User: The target is small ribosomal subunit protein bS16: MAVKIRLKRMGSKRKPFYRIVVADSRSPRDGRFIEAVGYYNPLTNPVDLKLNEEDILNWLQKGAQPSDTVRNLLGSKGIMQKYHEARFAKK

The starting design is an antibody Fv: VH: QVQLQQSGPRLVRPSQTLSLTCAISGDSVSTLFITWNWIRQSPSRGLEWLGYTLYDGIWSNDYAVSVKSRITVNPDTSRNQFTLQLNSVTPEDTALYYCARMKRSLGKEYWGQGTLVTVSS VL: QSALTQPASVSGSPGQSITISCTGTSSDIGSDNFVSWYQQHPDKAPKVLLYYVNKRPSGVSSRFSGSKSGNTASLTISGLQAEDQADYHCSSGENGYNLVFGGGTKLTVL

This is the structural model for those sequences.
């Protein structure tokens, strides 16, 4: 089963609020998801971005593929670099 | 280390409300994306998940269909605890009640010690 | 009744392997990999034995393994030991949050 890490829209049309979710790649973007690992509110100043780093790293290690937008958000918090380093820092 | 300490009455009369409290140490009830669950166990029905509260930017709940009309699970951030309220109890609600902190994608689960609640006259 | 079906009891001798089944539907076990197994000794809370079908938490023996095929999950205990005598529960749900349990299996070590 292939899983993705992607945004799920939760807010209204003019007030976007997103959960960052793990979902089966076959599920519709706004449909069923496995679990949430973060949230993202782009309208606040500063931007309100919360990420469960331990969860996200665990899902990445299981092969979950972040969308381009999620990858950029994870990168902005250093999570993609930590994931890369963990794969090289075996033992 | 996370620990869950349960409290509440051991005897409740039929038609009353069952109220239990789960106090949390080593973590916060508002920790993101953690479910704070109530589960009960009886010889006739085994383990039965009742519901949770969850903070994911907003507070949300989910409840088992069998109790959805009677149950409320509430966080209490000021006391770092969460509660179960089960209304209109009957003797069939007699069970050993557990609270549990769960992050199922990581296999991290912390269970309280259990509270045996008897519902009878 | 429970939504997941387990045998009521199984037994085995020390050193043998045993398997406990857990059958659900396409909407729970068949829909994702949030299948867990719990070991419960008398007068104790359940303890996670396996999660995400086949992952072991830190401290759980490699004698415990899990698998899933279609709507059925399986727990296998190899090298059966006396302390393995306990109740075993499976769980699943419609997502990573809600839960449904199996009816439980009593394992007797002969």
């Amino acid at each position: 089963m292939a899983v993705k890490i992607r945004l799920k829209r939760m807010g209204s049309k003019r007030k976007p609020f997103y959960r960052i979710v793990v979902a089966d790649s076959r599920s519709p973007r706004d449909g069923r998801f496995i679990e949430a690992v973060g949230y993202y509110n782009p309208l606040t100043n500063p931007v309100d971005l919360k990420l469960n780093e331990e969860d996200i790293l665990n899902w990445l290690q299981k092969g979950a593929q972040p969308s381009d937008t999620v990858r950029n958000l994870l990168g902005s918090k250093g999570i993609m670099q930590k994931y890369h380093e963990a794969r090289f820092a075996k033992k | 280390q996370v620990q869950l300490q349960q409290s509440g009455p051991r005897l409740v009369r039929p038609s009353q409300t069952l109220s239990l409290t789960c106090a949390i140490s080593g973590d916060s009830v508002s920790t993101l994306f953690i479910t704070w669950n109530w589960i009960r166990q009886s010889p006739s029905r085994g383990l039965e998940w009742l519901g949770y509260t969850l903070y994911d930017g907003i507070w949300s709940n989910d409840y088992a269909v069998s109790v959805k009309s009677r149950i409320t699970v509430n966080p209490d951030t000021s006391r770092n605890q969460f509660t179960l309220q089960l209304n209109s109890v009957t003797p069939e609600d007699t069970a050993l009640y557990y609270c549990a902190r769960m992050k199922r994608s990581l296999g991290k689960e912390y269970w309280g010690q259990g509270t045996l609640v008897t519902v009878s006259s | 009744q429970s939504a997941l079906t387990q045998p009521a009891s199984v037994s085995g001798s020390p050193g043998q392997s045993i398997t406990i089944s857990c059958t659900g539907t396409s909407s729970d076990i068949g829909s994702d990999n949030f299948v867990s197994w719990y070991q419960q000794h008398p007068d104790k809370a359940p303890k996670v034995l396996l999660y995400y079908v086949n992952k072991r938490p830190s401290g759980v023996s490699s004698r415990f393994s899990g698998s899933k095929s279609g709507n059925t999950a399986s727990l296998t205990i190899s090298g059966l030991q006396a302390e393995d005598q306990a109740d075993y529960h499976c769980s699943s749900g419609e997502n990573g949050y809600n839960l449904v349990f199996g009816g439980g299996t009593k394992l007797t070590v002969l």

How does it sit on the target?

Reply: Every structure and outcome here is a computed prediction, with no laboratory measurement behind it. Numbering runs sequentially along each chain.

CDR-H3 faces an acidic patch. VH K103 forms salt bridges with target E35 and D55, and VH K108 with target E54. VH S105 hydrogen-bonds to target E35 and N58, while VH L106 lies against the helix. Elsewhere, VH L32 meets target Y39 and K50, VH F33 covers target A36 to G38 and N52, and VH D56 pairs with target R19.

VL F34 rests on target I34 and W59, and VL Y52 on target W59 and K62. In CDR-L3, VL E94, G96 and Y97 hydrogen-bond to target R32, I34 and A36, respectively.

User: What does VL G96→A do?

Reply: It is predicted to be helpful. Alanine keeps glycine's backbone hydrogen bond with target I34 and adds packing against target E35. Its methyl group probably fills a small space and may steady the loop. This variant becomes the running best.

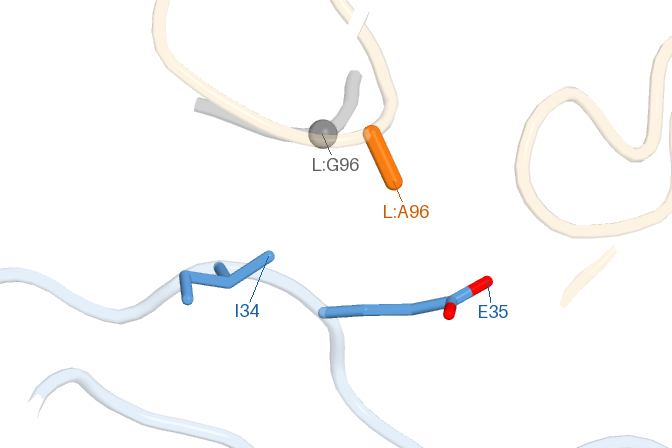
VL G96→A beside target I34 and E35, with the old side chain gray, the new one orange and target residues blue. Only one of the repeated predictions is pictured each time, with dashes for its possible hydrogen bonds; some don't hold up in repeat predictions, and the text doesn't count them.

User: And VL A96→F?

Reply: That is a large predicted loss, so alanine stays. The backbone bond survives, but packing shifts from target E35 to I34, and VH K103 and L106 lose packing against the helix. The ring may be too bulky to fit without disturbing CDR-H3.

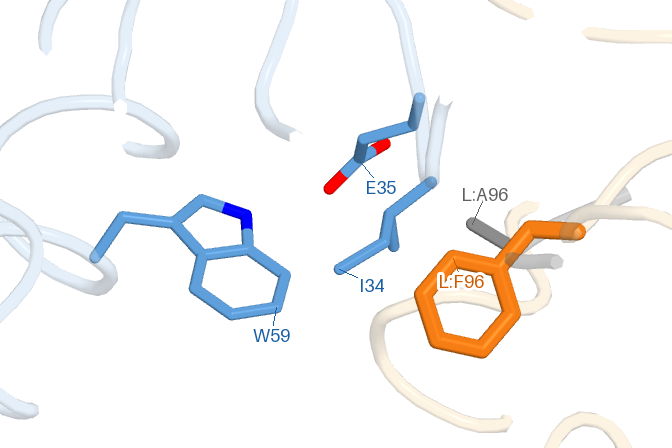
VL A96→F with target I34, E35 and W59.

User: What about VH Y55→M and K103→H with VL N95→W and Y97→N?

Reply: This variant is predicted to bind far worse and is set aside. In the running best, VH K103 supplies salt bridges, VL N95 touches target I34, VL Y97 holds target E35 and A36, and VH Y55 has no stable contact. The variant cannot be placed reliably, and no single replacement can take the blame.

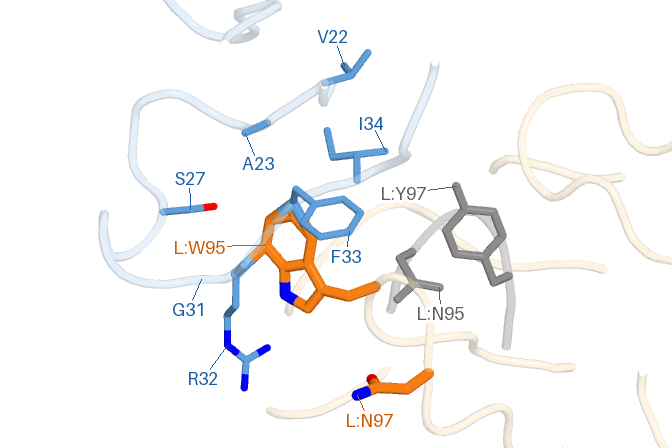
VL N95→W and Y97→N near target residues including R32, F33 and I34.

User: How does VH K103→N fare alone?

Reply: It is predicted to be harmful. Lysine's salt bridges to target E35 and D55 give way to glancing contacts, and VH F33 loses its contact with target A36. A short, neutral side chain apparently cannot serve both acids, so lysine stays.

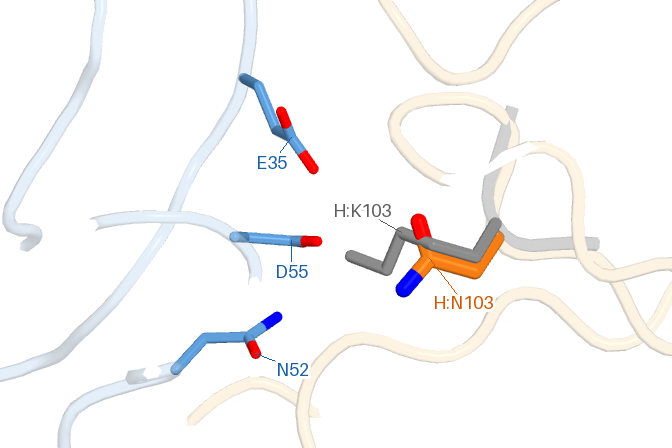
VH K103→N with target E35, N52 and D55.

User: What happens with VL Y97→W?

Reply: The variant is predicted to bind worse, and tyrosine is kept. Tyrosine lies against target E35 and hydrogen-bonds to the backbone of target A36. Tryptophan touches target F33 and A36 without that bond, suggesting that a larger ring cannot make up for the hydroxyl.

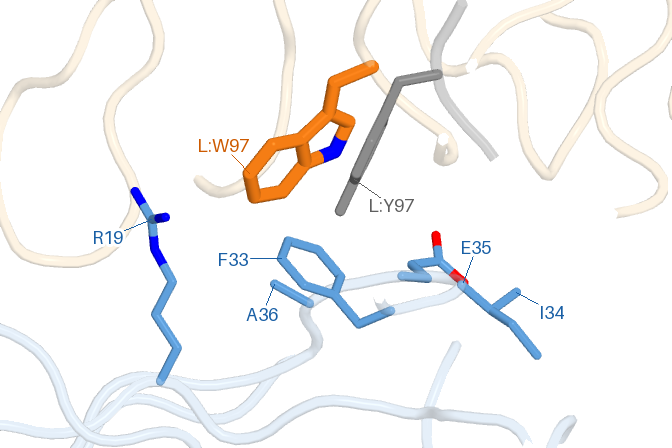
VL Y97→W with target R19 and F33 through A36.

User: Suppose VH F33→V and Y55→F come with VL Y52→R and Y97→D.

Reply: Together they bring a large predicted loss, and none is kept. The aromatic rings of VH F33, VL Y52 and VL Y97, which cover target strand and helix, all disappear. That plausibly costs packing, but the variant's placement is too uncertain to describe new contacts.

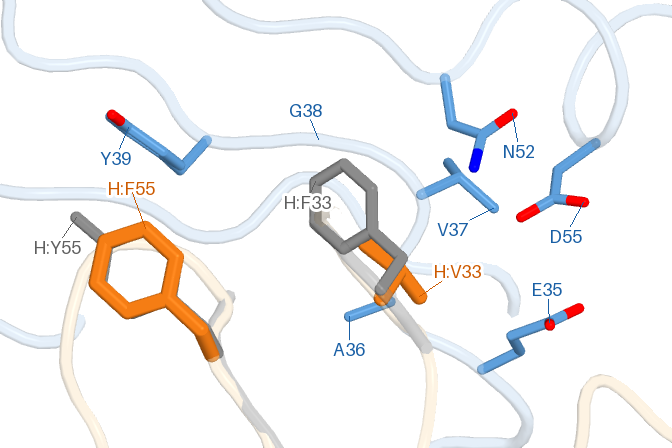
VH F33→V and Y55→F, laid onto the earlier design's pose, near target E35 through Y39, N52 and D55.

User: And VH F33→W, G57→D, K103→S and K108→H together?

Reply: They are predicted to be very harmful, so the running best stands. Both lysines facing the acidic patch go, the VH F33 ring grows, and a charge replaces VH G57, which skims target F17 and Y39. No dependable pose emerges, and the effects cannot be separated.

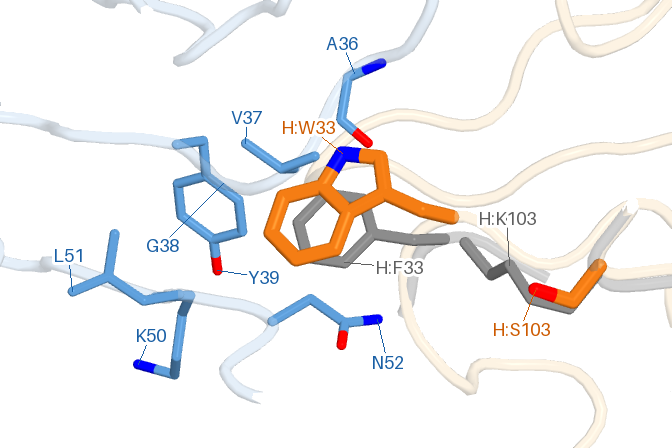
VH F33→W and K103→S, laid onto the earlier design's pose, near target A36 through Y39 and K50 through N52.

User: What does VH S105→T give?

Reply: A predicted loss, so serine stays. Threonine retains the hydrogen bond to target E35, packs against it and adds a bond to target D55. These extra contacts do not explain the outcome.

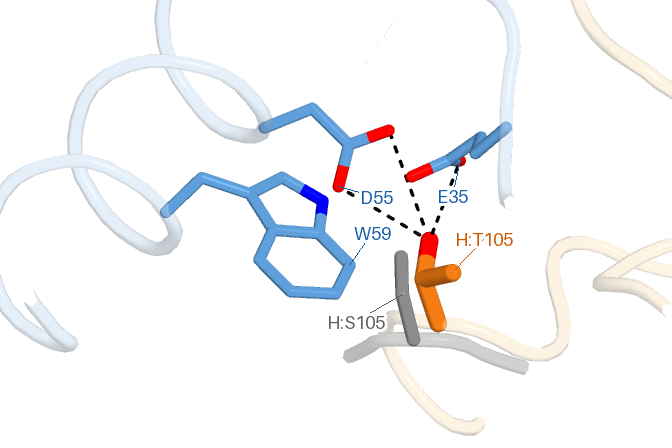
VH S105→T with target E35, D55 and W59.

User: How about VL Y97→H?

Reply: Predicted binding is far worse, and tyrosine remains. The variant has no trustworthy placement. Histidine is shorter and may be unable to reach the backbone of target A36, a bond that tryptophan also lacks.

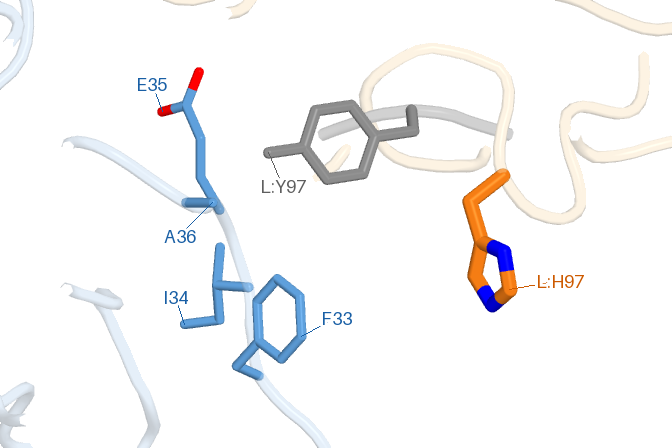
VL Y97→H, laid onto the earlier design's pose, beside target F33 through A36.

User: What about VL Y52→V, in CDR-L2?

Reply: It is predicted to be harmful and is not kept. Tyrosine leans on target W59 and K62, whereas valine makes no lasting contact, probably for lack of reach. VH F33, K103 and L106 also lose some packing.

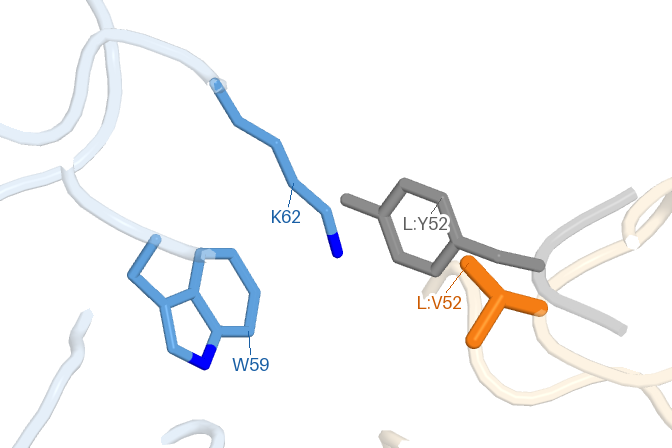
VL Y52→V with target W59 and K62.

User: And VH D56→W, in CDR-H2?

Reply: This variant is predicted to bind worse. Tryptophan lies against target R19 and F33 and makes a backbone hydrogen bond with that arginine, but the salt bridge is gone, along with some packing by VH F33 and K103. Charge pairing seems more useful here than bulk, and aspartate stays.

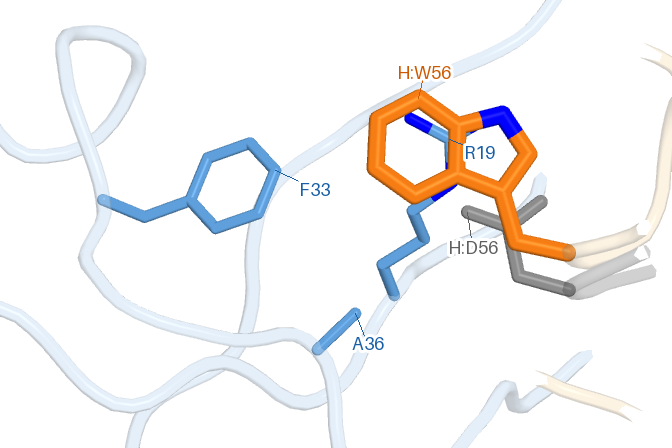
VH D56→W with target R19, F33 and A36.

User: What does VH K108→R do?

Reply: It brings a predicted gain and joins VL A96 in the running best. Both side chains form a salt bridge with target E54, so the contacts alone do not explain the difference. Arginine's broad charged group may meet the acid at a better angle.

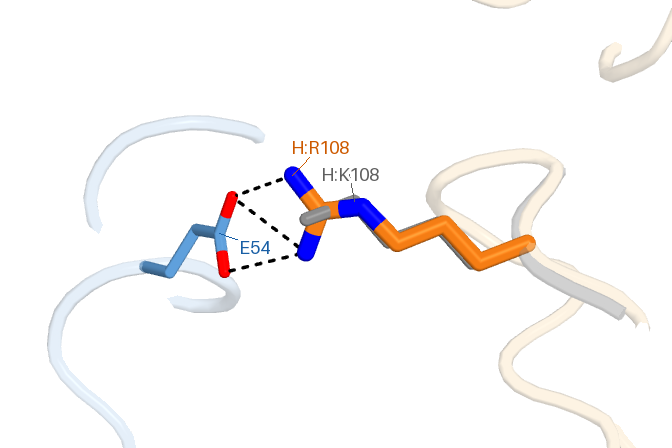
VH K108→R with target E54.

User: How does VL F34→H fare, in CDR-L1?

Reply: The predicted loss is large, so phenylalanine remains. It spans target I34 and W59, while histidine keeps only the tryptophan contact. A smaller, more polar ring probably suits this hydrophobic patch poorly.

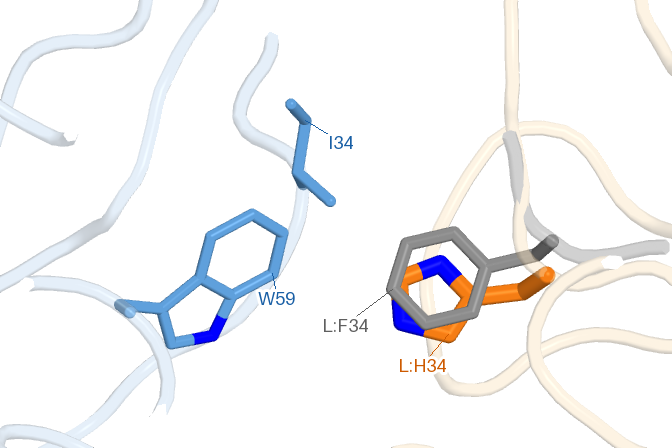
VL F34→H with target I34 and W59.

User: And VL N95→Y, in CDR-L3?

Reply: It is predicted to bind far worse, and asparagine is kept. Asparagine rests on target I34; tyrosine also touches target R32 and F33 and hydrogen-bonds to the arginine. The wider contact leaves the loss unexplained.

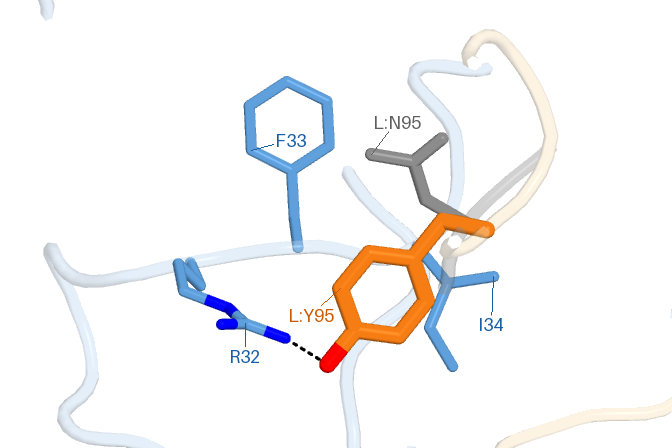
VL N95→Y with target R32, F33 and I34.

User: What about VH I58→V with VL D32→Y, Y52→F and E94→T?

Reply: The combination is predicted to bind better, and all four enter the running best. VL Y32, in CDR-L1, reaches target M1, where aspartate has no stable contact. VL F52 preserves the packing on target W59 and K62, VL T94 gives up a faint contact with target R32, and VH V58, like isoleucine, only grazes target R19. This variant alone cannot show which replacement matters.

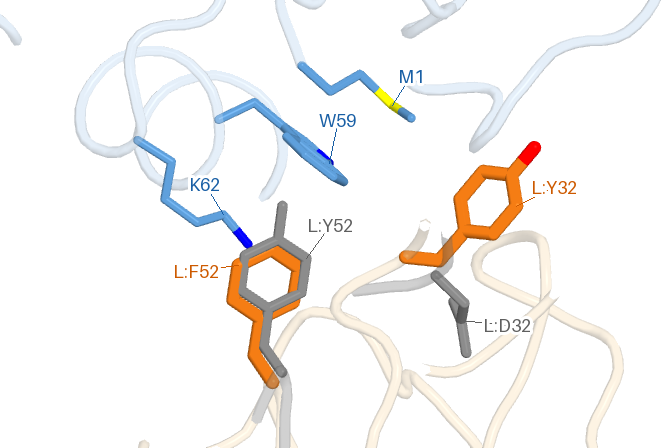
VL Y52→F and D32→Y with target M1, W59 and K62.

User: What if VL F52→Y restores the tyrosine?

Reply: That is predicted to be harmless, with no clear gain, so phenylalanine stays. Either ring covers target W59 and K62. Given the loss with valine, the ring appears to matter and the hydroxyl seems optional.

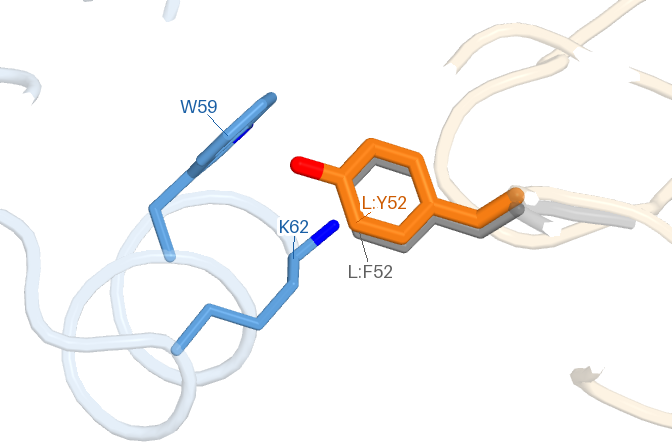
VL F52→Y with target W59 and K62.

User: And VH V58→I, in CDR-H2?

Reply: Predicted binding is about the same, and valine is kept. Valine brushes target R19, while isoleucine also brushes target M10 and F17. Such light contact probably explains why either serves.

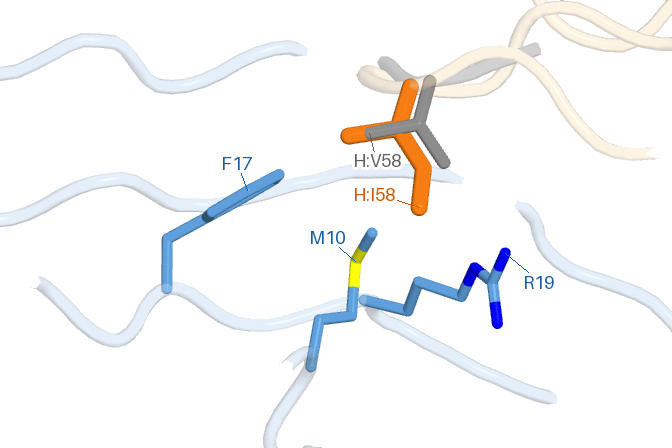
VH V58→I with target M10, F17 and R19.

User: What does VH L54→V do in that loop?

Reply: It is predicted to be harmful, so leucine stays. Neither residue steadily touches the target, and VH S60 even gains a hydrogen bond to target R19. The contacts offer no explanation, though leucine may support the loop's shape.

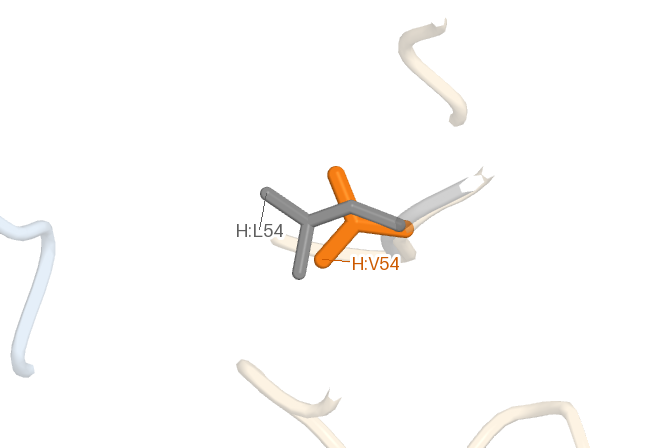
VH L54→V, with no target residue close enough to be drawn.

User: Which design is best overall?

Reply: It carries VH I58→V and K108→R with VL D32→Y, Y52→F, E94→T and G96→A: VH: QVQLQQSGPRLVRPSQTLSLTCAISGDSVSTLFITWNWIRQSPSRGLEWLGYTLYDGVWSNDYAVSVKSRITVNPDTSRNQFTLQLNSVTPEDTALYYCARMKRSLGREYWGQGTLVTVSS VL: QSALTQPASVSGSPGQSITISCTGTSSDIGSYNFVSWYQQHPDKAPKVLLYFVNKRPSGVSSRFSGSKSGNTASLTISGLQAEDQADYHCSSGTNAYNLVFGGGTKLTVL

It is predicted to bind far better than the start, with moderate confidence in the modelled interface.

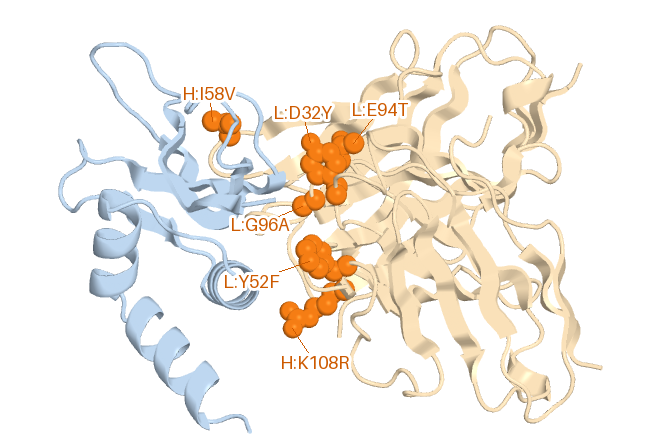
The final complex, with the target pale blue, the binder pale orange and side chains that differ from the start as orange spheres.

User: What does this target want from a binder?

Reply: The predictions favor complementary charges: lysine at VH 103 for target E35 and D55, arginine at VH 108 for target E54, and aspartate at VH 56 for target R19.

Around target W59, they favor phenylalanine at VL 34 and phenylalanine or tyrosine at VL 52. Along target I34 to A36, they favor compact residues at VL 95 and 96, asparagine and alanine, followed by a hydrogen-bonding tyrosine at VL 97. VH L32, F33 and L106 supply further packing, though none is varied alone. VL Y32 and T94 are worth keeping together, since undoing either of their companion replacements changes little.

The predictions argue against neutralizing the salt bridges, putting large rings at VL 95 or 96, and using histidine at VL 34 or 97. Even modest replacements of VH S105 and L54 are disfavored, and extra contacts alone are no assurance of better predicted binding.